Biochemist: This site on a DUF309 domain-containing protein mixes tryptophans and aliphatic side chains with lysines, arginines and glutamates. How does a minibinder cover the greasy parts without stranding the charges beside them?

The target sequence is: MRPRTHVAESPQLSDEEQEWLHAGIALFDSGRFWDAHEAWEDLWKSLRARQADPPHVHGIQGLIQCAAVLLKVEERNSRGVVNLWAKLTGKLGTPDEPELDNLWVVNVRELLNDLLPFVEDAATEDPAWALDPTSVKLSRSDS

The starting binder, 92 residues long, is: DAMIDELVDLVAEFVETADDDDVRRFRRAFRRWLREARREGYVLPDDPEDIEDFSYELYYAAIQNPELAYIFSSYVDPQEFEEAVRELLRRQ

Here is the predicted structure of the unmutated complex.
């Protein structure tokens, strides 16, 4: 038995919590970042209320902040993008060293890598805003 | 009211990159909500050991308010809120 590896896996979600997680993913993948943000707020509140495992409570807030980053990209708000990136990496980690491999069905490293070009553009003195934020997907075509 | 206004200012420092309308709406809603909380008996703790629990309790109470939930979930971590509360108390 390997008890230390079982603690690292994502906790079970109730049926309602699974609905919020997957509704948010579908909304995010449709480019509806505000609505995804709202669905995951409900999940976040539920996990906090039942005192779920802290890395996943922090992780879902990090996922919420990923949606917020893409909202700021749509607004062309470079300070918003850069500041939210700093906050979300405090919860999800960095592309080189993610805090979790998976946040349930969400691959954390892949998400962080997908966001990174938007952040790098926003951090320049004269951002191009040429990248399409709706190109970021949480559901992979081969998943 | 000065203490409430100061806490609003400290928390708003984490929100400064939000849309200007969102920041203004947040400041008004949070000030109003804090006045209501004070009238219902929420008081800052005297003991530094109680600040963490107080801050987290107040934070999670605030996010039940729809006007505050978006800003807090996006811009203000529970840990950052605790920092604001600790700074407020240091200034007292």
């Amino acid at each position: 038995m390997r008890p230390r590896t079982h603690v690292a896996e994502s906790p079970q979600l109730s049926d309602e919590e699974q609905e919020w997680l997957h509704a948010g993913i579908a909304l995010f993948d449709s480019g509806r970042f505000w609505d995804a943000h709202e669905a995951w707020e409900d999940l976040w509140k539920s996990l906090r209320a039942r005192q779920a495992d802290p890395p996943h409570v922090h992780g879902i807030q990090g996922l919420i902040q990923c949606a917020a980053v893409l909202l700021k990209v749509e607004e062309r708000n470079s300070r918003g993008v850069v500041n939210l990136w700093a906050k979300l990496t405090g919860k999800l980690g960095t592309p080189d060293e993610p805090e979790l491999d998976n946040l349930w069905v969400v691959n954390v490293r892949e998400l962080l890598n997908d966001l990174l070009p938007f952040v790098e553009d926003a951090a320049t003195e004269d951002p191009a805003w040429a990248l399409d934020p709706t190109s970021v997907k949480l559901s992979r075509s081969d998943s | 009211d000065a203490m409430i206004d100061e806490l609003v200012d400290l928390v708003a420092e984490f929100v400064e990159t939000a849309d200007d309308d969102d920041v203004r709406r947040f400041r008004r809603a949070f000030r109003r909500w804090l006045r209501e909380a004070r009238r219902e008996g929420y008081v800052l703790p005297d003991d530094p050991e109680d600040i963490e629990d107080f801050s987290y309790e107040l934070y999670y109470a605030a996010i039940q308010n729809p006007e505050l939930a978006y800003i807090f979930s996006s811009y203000v971590d529970p840990q950052e809120f605790e920092e604001a509360v600790r700074e407020l108390l240091r200034r007292q």

Structural biologist: Every structure and outcome here reflects how a prediction model sees the interface, and none is a laboratory measurement. The binder meets a mostly helical surface, chiefly through its helices 3 and 4. Each round edits the parent, meaning the best design so far, and is judged against it.

Biochemist: What happens with S74D, in helix 4?

Structural biologist: Binder Ser74 hydrogen-bonds to target His37. The variant is predicted to bind more weakly, so the starting design stays the parent. No reliable pose emerges to show new contacts, but a carboxylate probably costs more to remove from water than a small, neutral hydroxyl does.

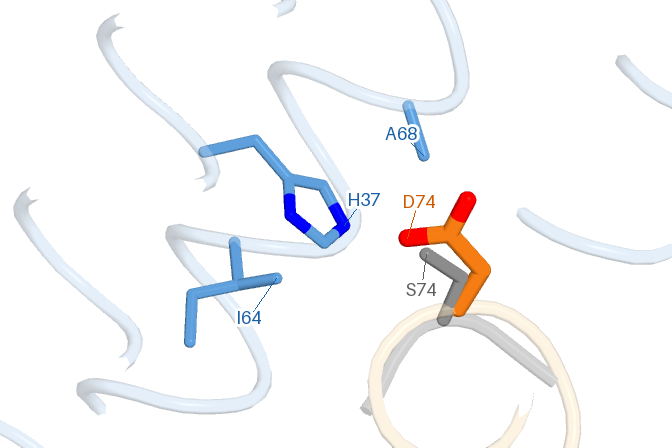
S74D overlaid on the parent's pose, with the old side chain gray, the new one orange, and target His37, Ile64 and Ala68 blue. These views use one predicted model apiece and draw its polar contacts as dashes; a bond that most other predictions lack is treated as absent in the text.

Biochemist: And Y59R, in helix 3?

Structural biologist: Binder Tyr59 rests against target Trp44 and hydrogen-bonds to target Gln61. The predicted effect is negative, and the edit is dropped. The variant's placement is uncertain. Arginine can stack on tryptophan, but here it may suffer from the nearby positive charge of target Arg48.

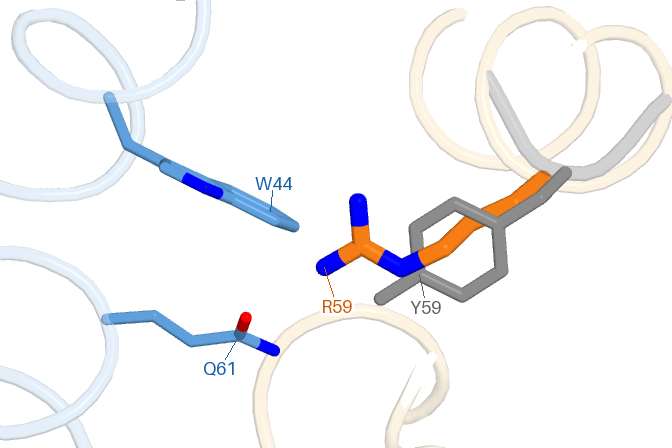
Y59R overlaid on the parent's pose, with target Trp44 and Gln61.

Biochemist: What about its neighbour, with Y60D?

Structural biologist: Binder Tyr60 lies against target Arg48. This variant is predicted to bind far more tightly and becomes the parent. Asp60 forms a salt bridge with that arginine, and the charge pairing is the likely source of the gain. Elsewhere, binder Tyr59 now reaches target Arg48, binder Ile63 meets target Lys45, and binder Glu16 gains a backbone hydrogen bond with target Arg79.

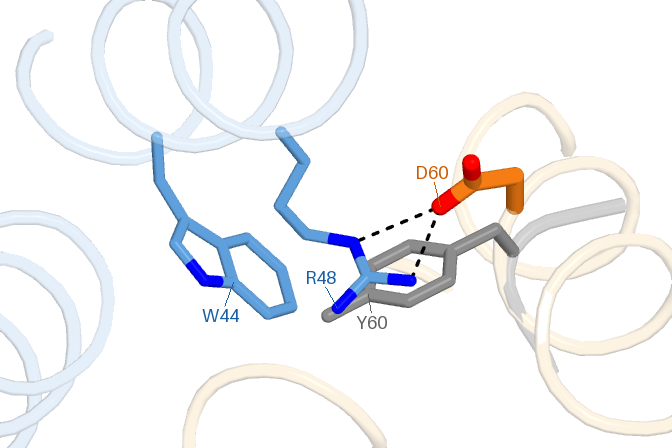
Y60D with target Trp44 and Arg48.

Biochemist: How do D22V in helix 2 and I63E in helix 3 fare together?

Structural biologist: Binder Asp22 forms a salt bridge with target Lys72, while binder Ile63 sits against target Trp44 and Lys45, with a backbone hydrogen bond to the latter. The variant is a far poorer predicted binder and is set aside. It has no dependable pose. Losing an ion pair could hurt, as could pressing a charge against tryptophan, and this round cannot separate the two.

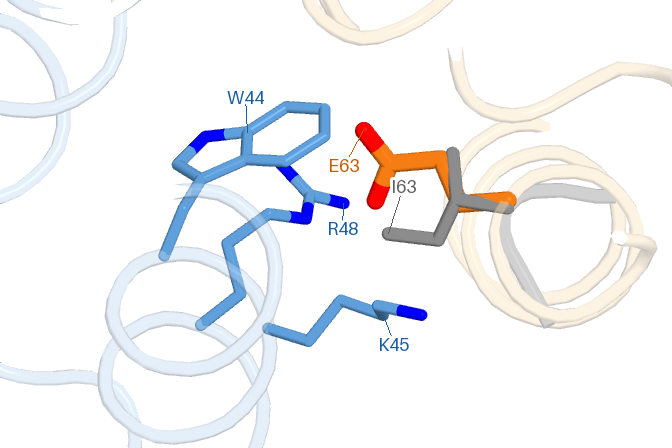
I63E overlaid on the parent's pose, with target Trp44, Lys45 and Arg48.

Biochemist: What do D77K and P78V do?

Structural biologist: Binder Asp77, in a loop, hydrogen-bonds to target Gln61 and pairs with target Lys91. Binder Pro78, in helix 5, only grazes target Arg48 and Gln61. The predicted effect is strongly negative, so the parent stays. The variant cannot be placed with confidence. A lysine facing a lysine suggests repulsion, though replacing proline may also loosen the start of the helix.

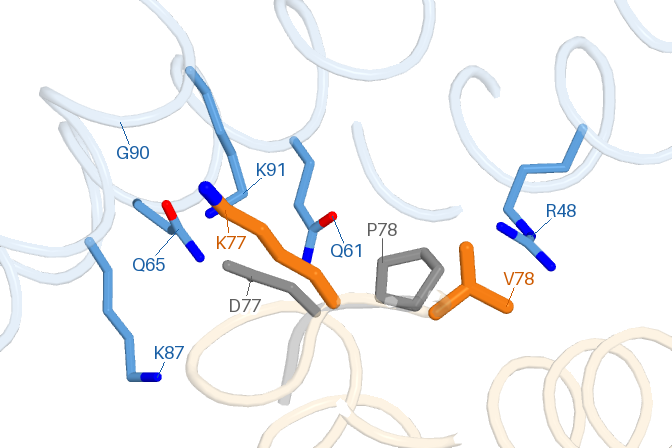
D77K and P78V overlaid on the parent's pose, with target Arg48, Gln61, Gln65, Lys87 and Lys91.

Biochemist: Suppose the edits are Y75E and D77L?

Structural biologist: Binder Tyr75, in helix 4, leans on target Leu84 and has a backbone hydrogen bond with target Lys87, while binder Asp77 engages target Gln61 and Lys91. This design is predicted to bind much more weakly and is dropped. Its contacts are unresolved. The pair puts a charge beside a hydrocarbon and a hydrocarbon beside a charge, and either mismatch could be responsible.

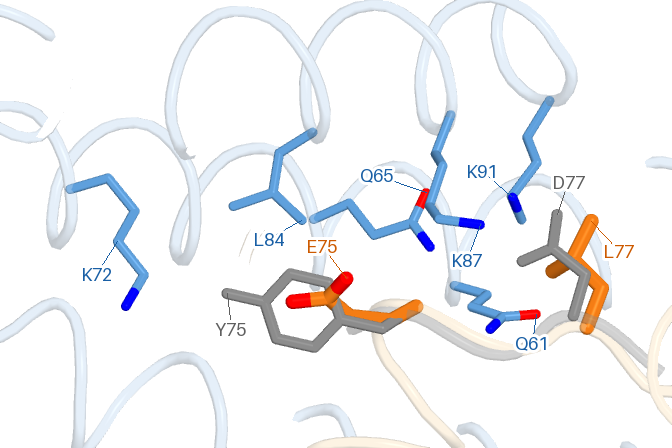
Y75E and D77L overlaid on the parent's pose, with target Gln61, Lys72, Leu84, Lys87 and Lys91.

Biochemist: What does S73Y do in helix 4?

Structural biologist: Binder Ser73 nestles against target Trp44 and Ile64, with backbone hydrogen bonds to target Gln61 and Gln65. Tyrosine makes a much poorer predicted binder, and serine stays. No trustworthy arrangement appears, plausibly because the ring needs more room than the site offers.

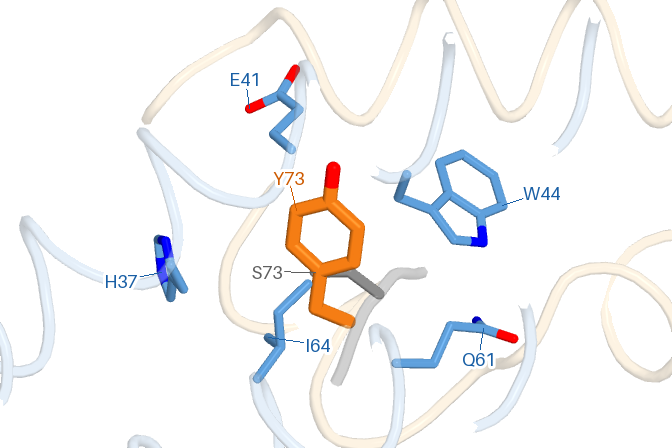
S73Y with target His37, Glu41, Trp44, Gln61 and Ile64.

Biochemist: And S73K, with its flexible, positive side chain?

Structural biologist: It replaces the same serine beside target Trp44 and Ile64. The predicted effect is again strongly negative, and the edit is not kept. Lysine might in principle pair with target Glu41, but no settled pose supports that. Its length may keep the helix from approaching closely.

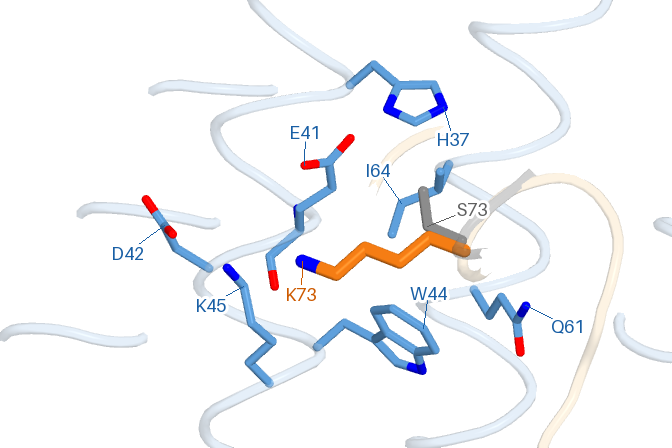
S73K overlaid on the parent's pose, with target His37, Glu41, Trp44, Gln61 and Ile64.

Biochemist: How about Q64P with A69K?

Structural biologist: Binder Gln64, in helix 3, just brushes target Lys45, and binder Ala69, in helix 4, lightly touches target Glu41. The variant is predicted to bind far more weakly, leaving the parent in place. Its position on the target is unclear. Proline lacks the amide hydrogen that a helix relies on, and lysine may crowd the interface, but neither edit is isolated.

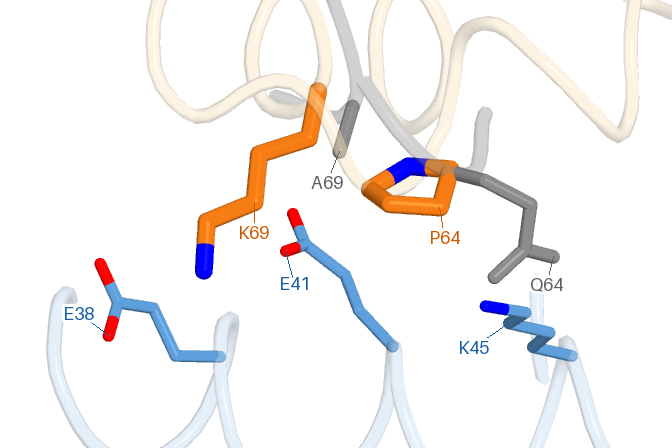
Q64P and A69K with target Glu38, Glu41 and Lys45.

Biochemist: What comes of T17S and I63Q?

Structural biologist: Binder Thr17, in a loop, touches target Asn83 and shares a backbone hydrogen bond with it, while binder Ile63 covers target Trp44 and Lys45. The result is a far poorer predicted binder, also discarded. Ser17 only skims target Asn77 and Asn83, and Gln63 still lies against the lysine but leaves the tryptophan. Binder Ser73 gains contact with target Glu41 and loses its backbone bond with target Gln65. Both edits remove branched side chains, so looser packing at either could explain the loss.

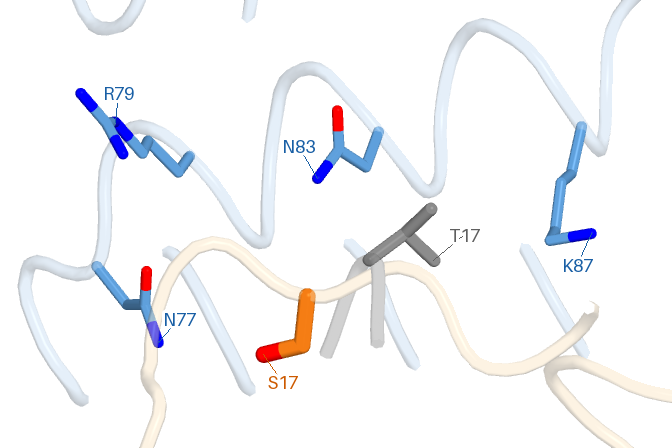
T17S with target Asn77, Arg79, Asn83 and Lys87.

Biochemist: And Q64R together with S73N?

Structural biologist: Binder Gln64 has only a glancing contact with target Lys45, whereas binder Ser73 fits against target Trp44 and Ile64. The predicted effect is large and negative, so neither edit is kept. There is no reliable pose to inspect. Even asparagine may be too big there, although an arginine near the target's lysine could contribute.

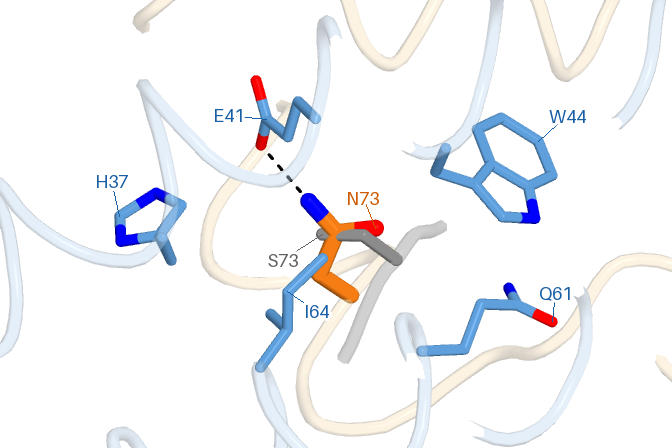
S73N with target His37, Glu41, Trp44, Gln61 and Ile64.

Biochemist: What about a hydrophobic replacement, S73L?

Structural biologist: The serine's packing partners, target Trp44 and Ile64, are themselves hydrophobic. Yet the variant is predicted to bind much more weakly and is dropped. It finds no convincing placement, which suggests that matching greasiness cannot make up for excess bulk.

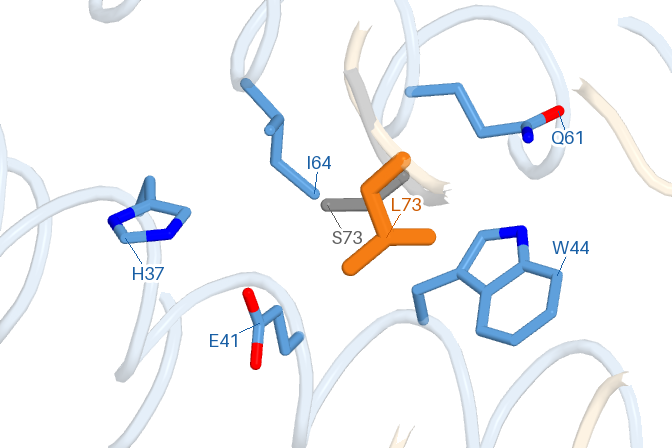
S73L with target His37, Glu41, Trp44, Gln61 and Ile64.

Biochemist: And an acidic one, S73E?

Structural biologist: Besides that packing, binder Ser73 has its backbone bonds with target Gln61 and Gln65. Glutamate gives a far poorer predicted binder, so serine remains. The new contacts are uncertain. Repulsion from target Glu41 is possible, but size is the simplest inference covering aromatic, basic, amide, aliphatic and acidic replacements alike.

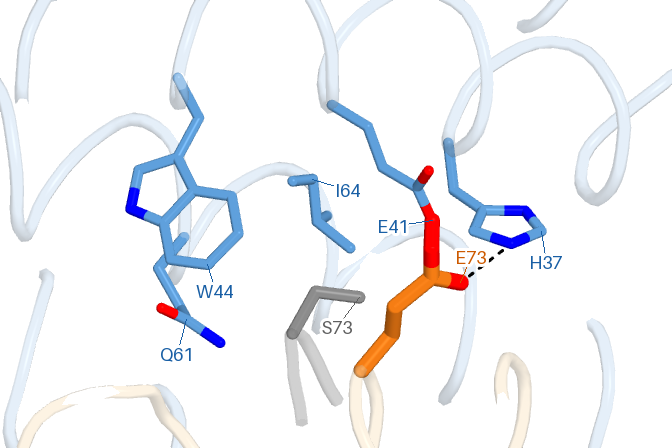
S73E with target His37, Glu41, Trp44, Gln61 and Ile64.

Biochemist: What happens with A84L, in helix 5?

Structural biologist: Binder Ala84 has no consistent contact with the target. Predicted binding is about the same, and the parent is retained. Leucine finds no lasting partner either, which probably explains the indifference. Backbone hydrogen bonds linking binder Glu16, Thr17 and Ile63 to the target drop out, apparently at little cost.

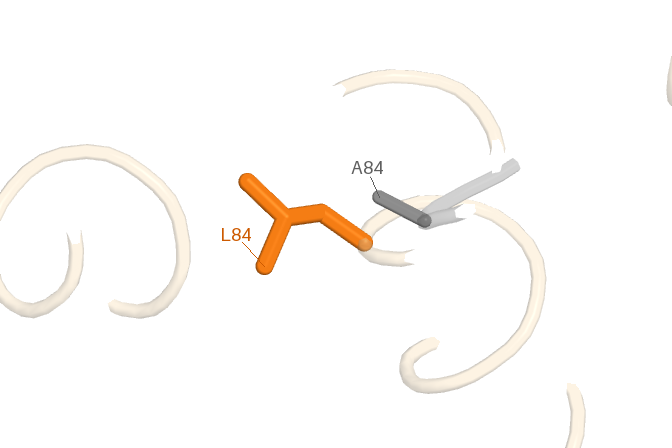
A84L, with no target residue close enough to be drawn.

Biochemist: How does Q64W fare on its own?

Structural biologist: Binder Gln64 scarcely reaches target Lys45. With tryptophan, the design is predicted to bind far more weakly and is set aside. No firm pose results, and so faint an original contact does not explain the loss. The large ring may simply obstruct the approach.

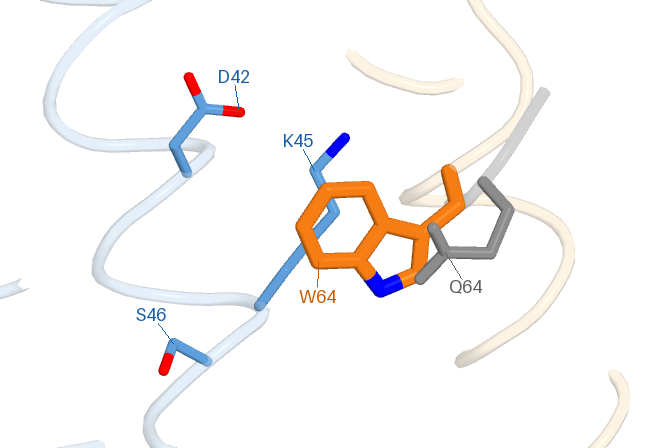
Q64W overlaid on the parent's pose, with target Asp42, Lys45 and Ser46.

Biochemist: What does Y75F do?

Structural biologist: Binder Tyr75 rests on target Leu84 and has its backbone bond with target Lys87. The predicted effect is positive, and Y75F joins Y60D in the parent. Phe75 keeps both contacts and also lies against target Lys72. Binder Asp77 gains a hydrogen bond to target Gln65, while binder Thr17 loses its backbone bond with target Asn83. Without a hydroxyl to accommodate, the ring may sit better along the lysine's hydrocarbon stem.

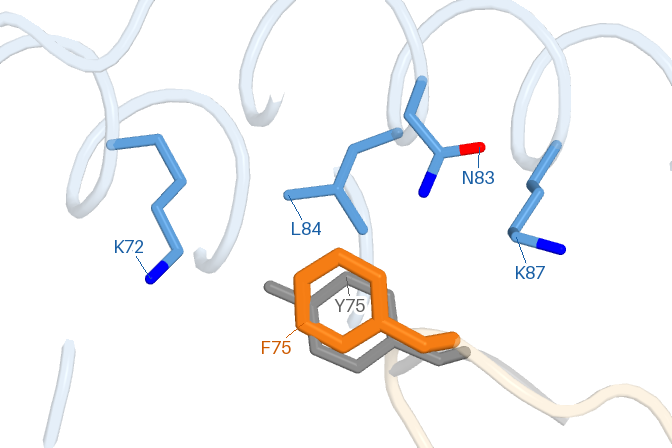
Y75F with target Lys72, Asn83, Leu84 and Lys87.

Biochemist: And Y70Q, in the same helix?

Structural biologist: Binder Tyr70 lies against target Trp34 and His37. The variant is a poorer predicted binder, so tyrosine stays. Gln70 keeps only the tryptophan contact. Binder Phe75 also leaves target Lys72, and hydrogen bonds vanish between binder Ser73 and target Glu41 and between binder Ile63 and target Lys45. A broad ring probably spans the two target rings and steadies the helix better than a flexible amide can.

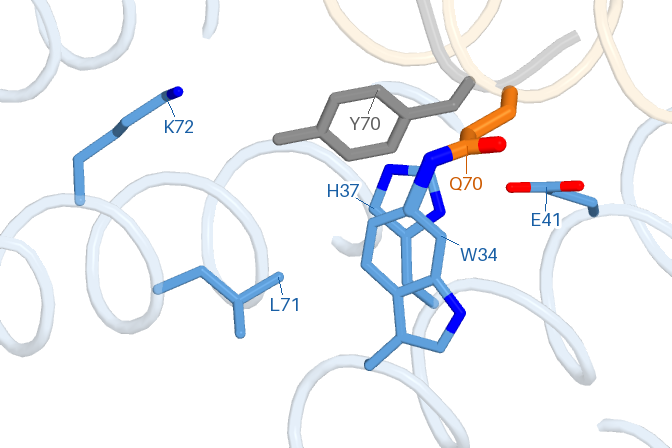
Y70Q with target Trp34, His37, Glu41, Leu71 and Lys72.

Biochemist: What about D22E with A69S?

Structural biologist: Binder Asp22 pairs with target Lys72, and binder Ala69 grazes target Glu41 and Lys45. This design is predicted to bind more tightly, and both edits enter the parent. Glu22 keeps the salt bridge, though it comes near the like charge of target Glu75, and Ser69 hydrogen-bonds to target Glu41. That new bond is a plausible reason, but neither edit appears alone, so the credit cannot be assigned.

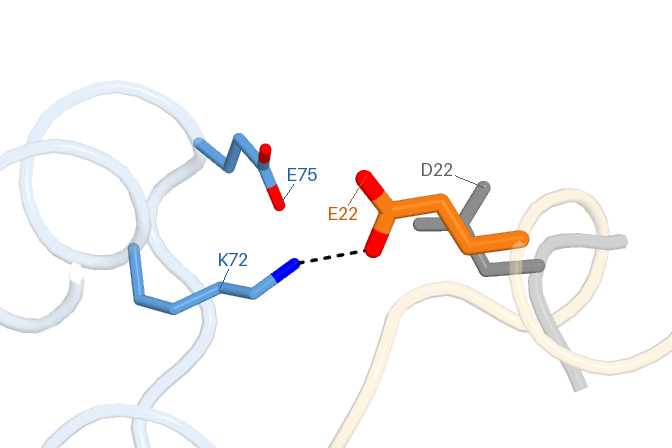
D22E with target Lys72 and Glu75.

Biochemist: How does Y56D turn out, in helix 3?

Structural biologist: Binder Tyr56 leans on target Arg48. Predicted binding is essentially unchanged, and the parent stays. Asp56 only brushes the arginine and forms no salt bridge, perhaps because binder Asp60 is better placed and already supplies the opposite charge.

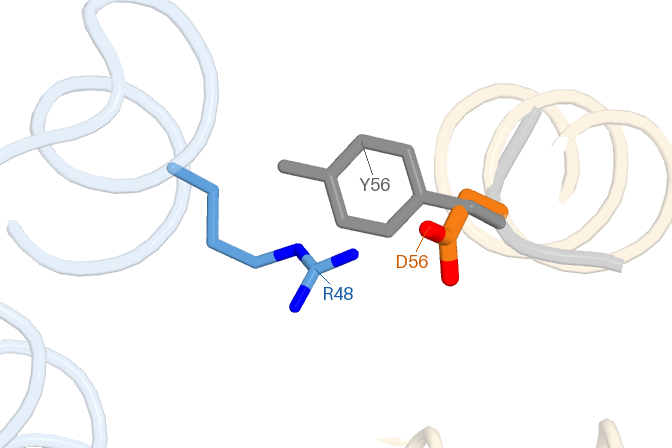
Y56D with target Arg48.

Biochemist: Which design ranks highest overall?

Structural biologist: The one carrying D22E, Y60D, A69S and Y75F, which is predicted to bind far more tightly than the start and has a confidently modelled interface.

Its sequence is: DAMIDELVDLVAEFVETADDDEVRRFRRAFRRWLREARREGYVLPDDPEDIEDFSYELYDAAIQNPELSYIFSSFVDPQEFEEAVRELLRRQ

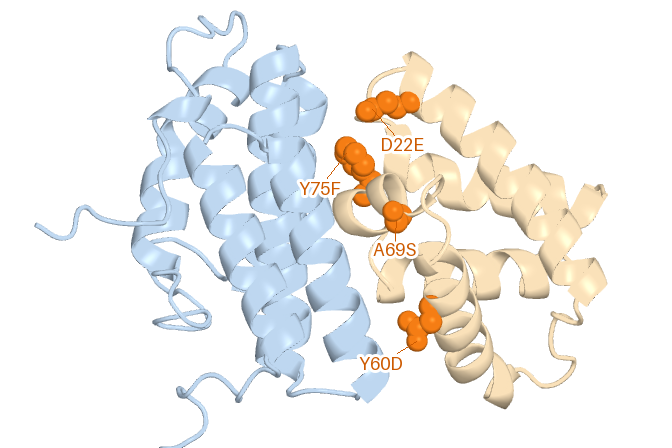
The whole final complex, with the target pale blue, the binder pale orange, and side chains that differ from the start as orange spheres.

Biochemist: So what does this target want from a binder?

Structural biologist: The predictions favor well-placed acids facing the target's basic residues, most clearly binder Asp60 opposite target Arg48. Binder Glu22, Asp77 and Glu80 likewise pair with target Lys72, Lys91 and Lys87, respectively, though no round isolates their contributions. For packing, the predictions favor rings: binder Tyr59 on target Trp44, binder Tyr70 on target Trp34 and His37, and binder Phe75 against target Leu84 and Lys72. Paired edits also suggest keeping the binder's hydrophobic Ile63 and branched Thr17.

Where binder helix 4 runs close to the target, the predictions favor small, neutral side chains, above all Ser73, along with Ser74 and possibly Ser69. They disfavor anything bulkier at binder position 73, aspartate at 74, arginine at 59, glutamine at 70 and tryptophan at 64.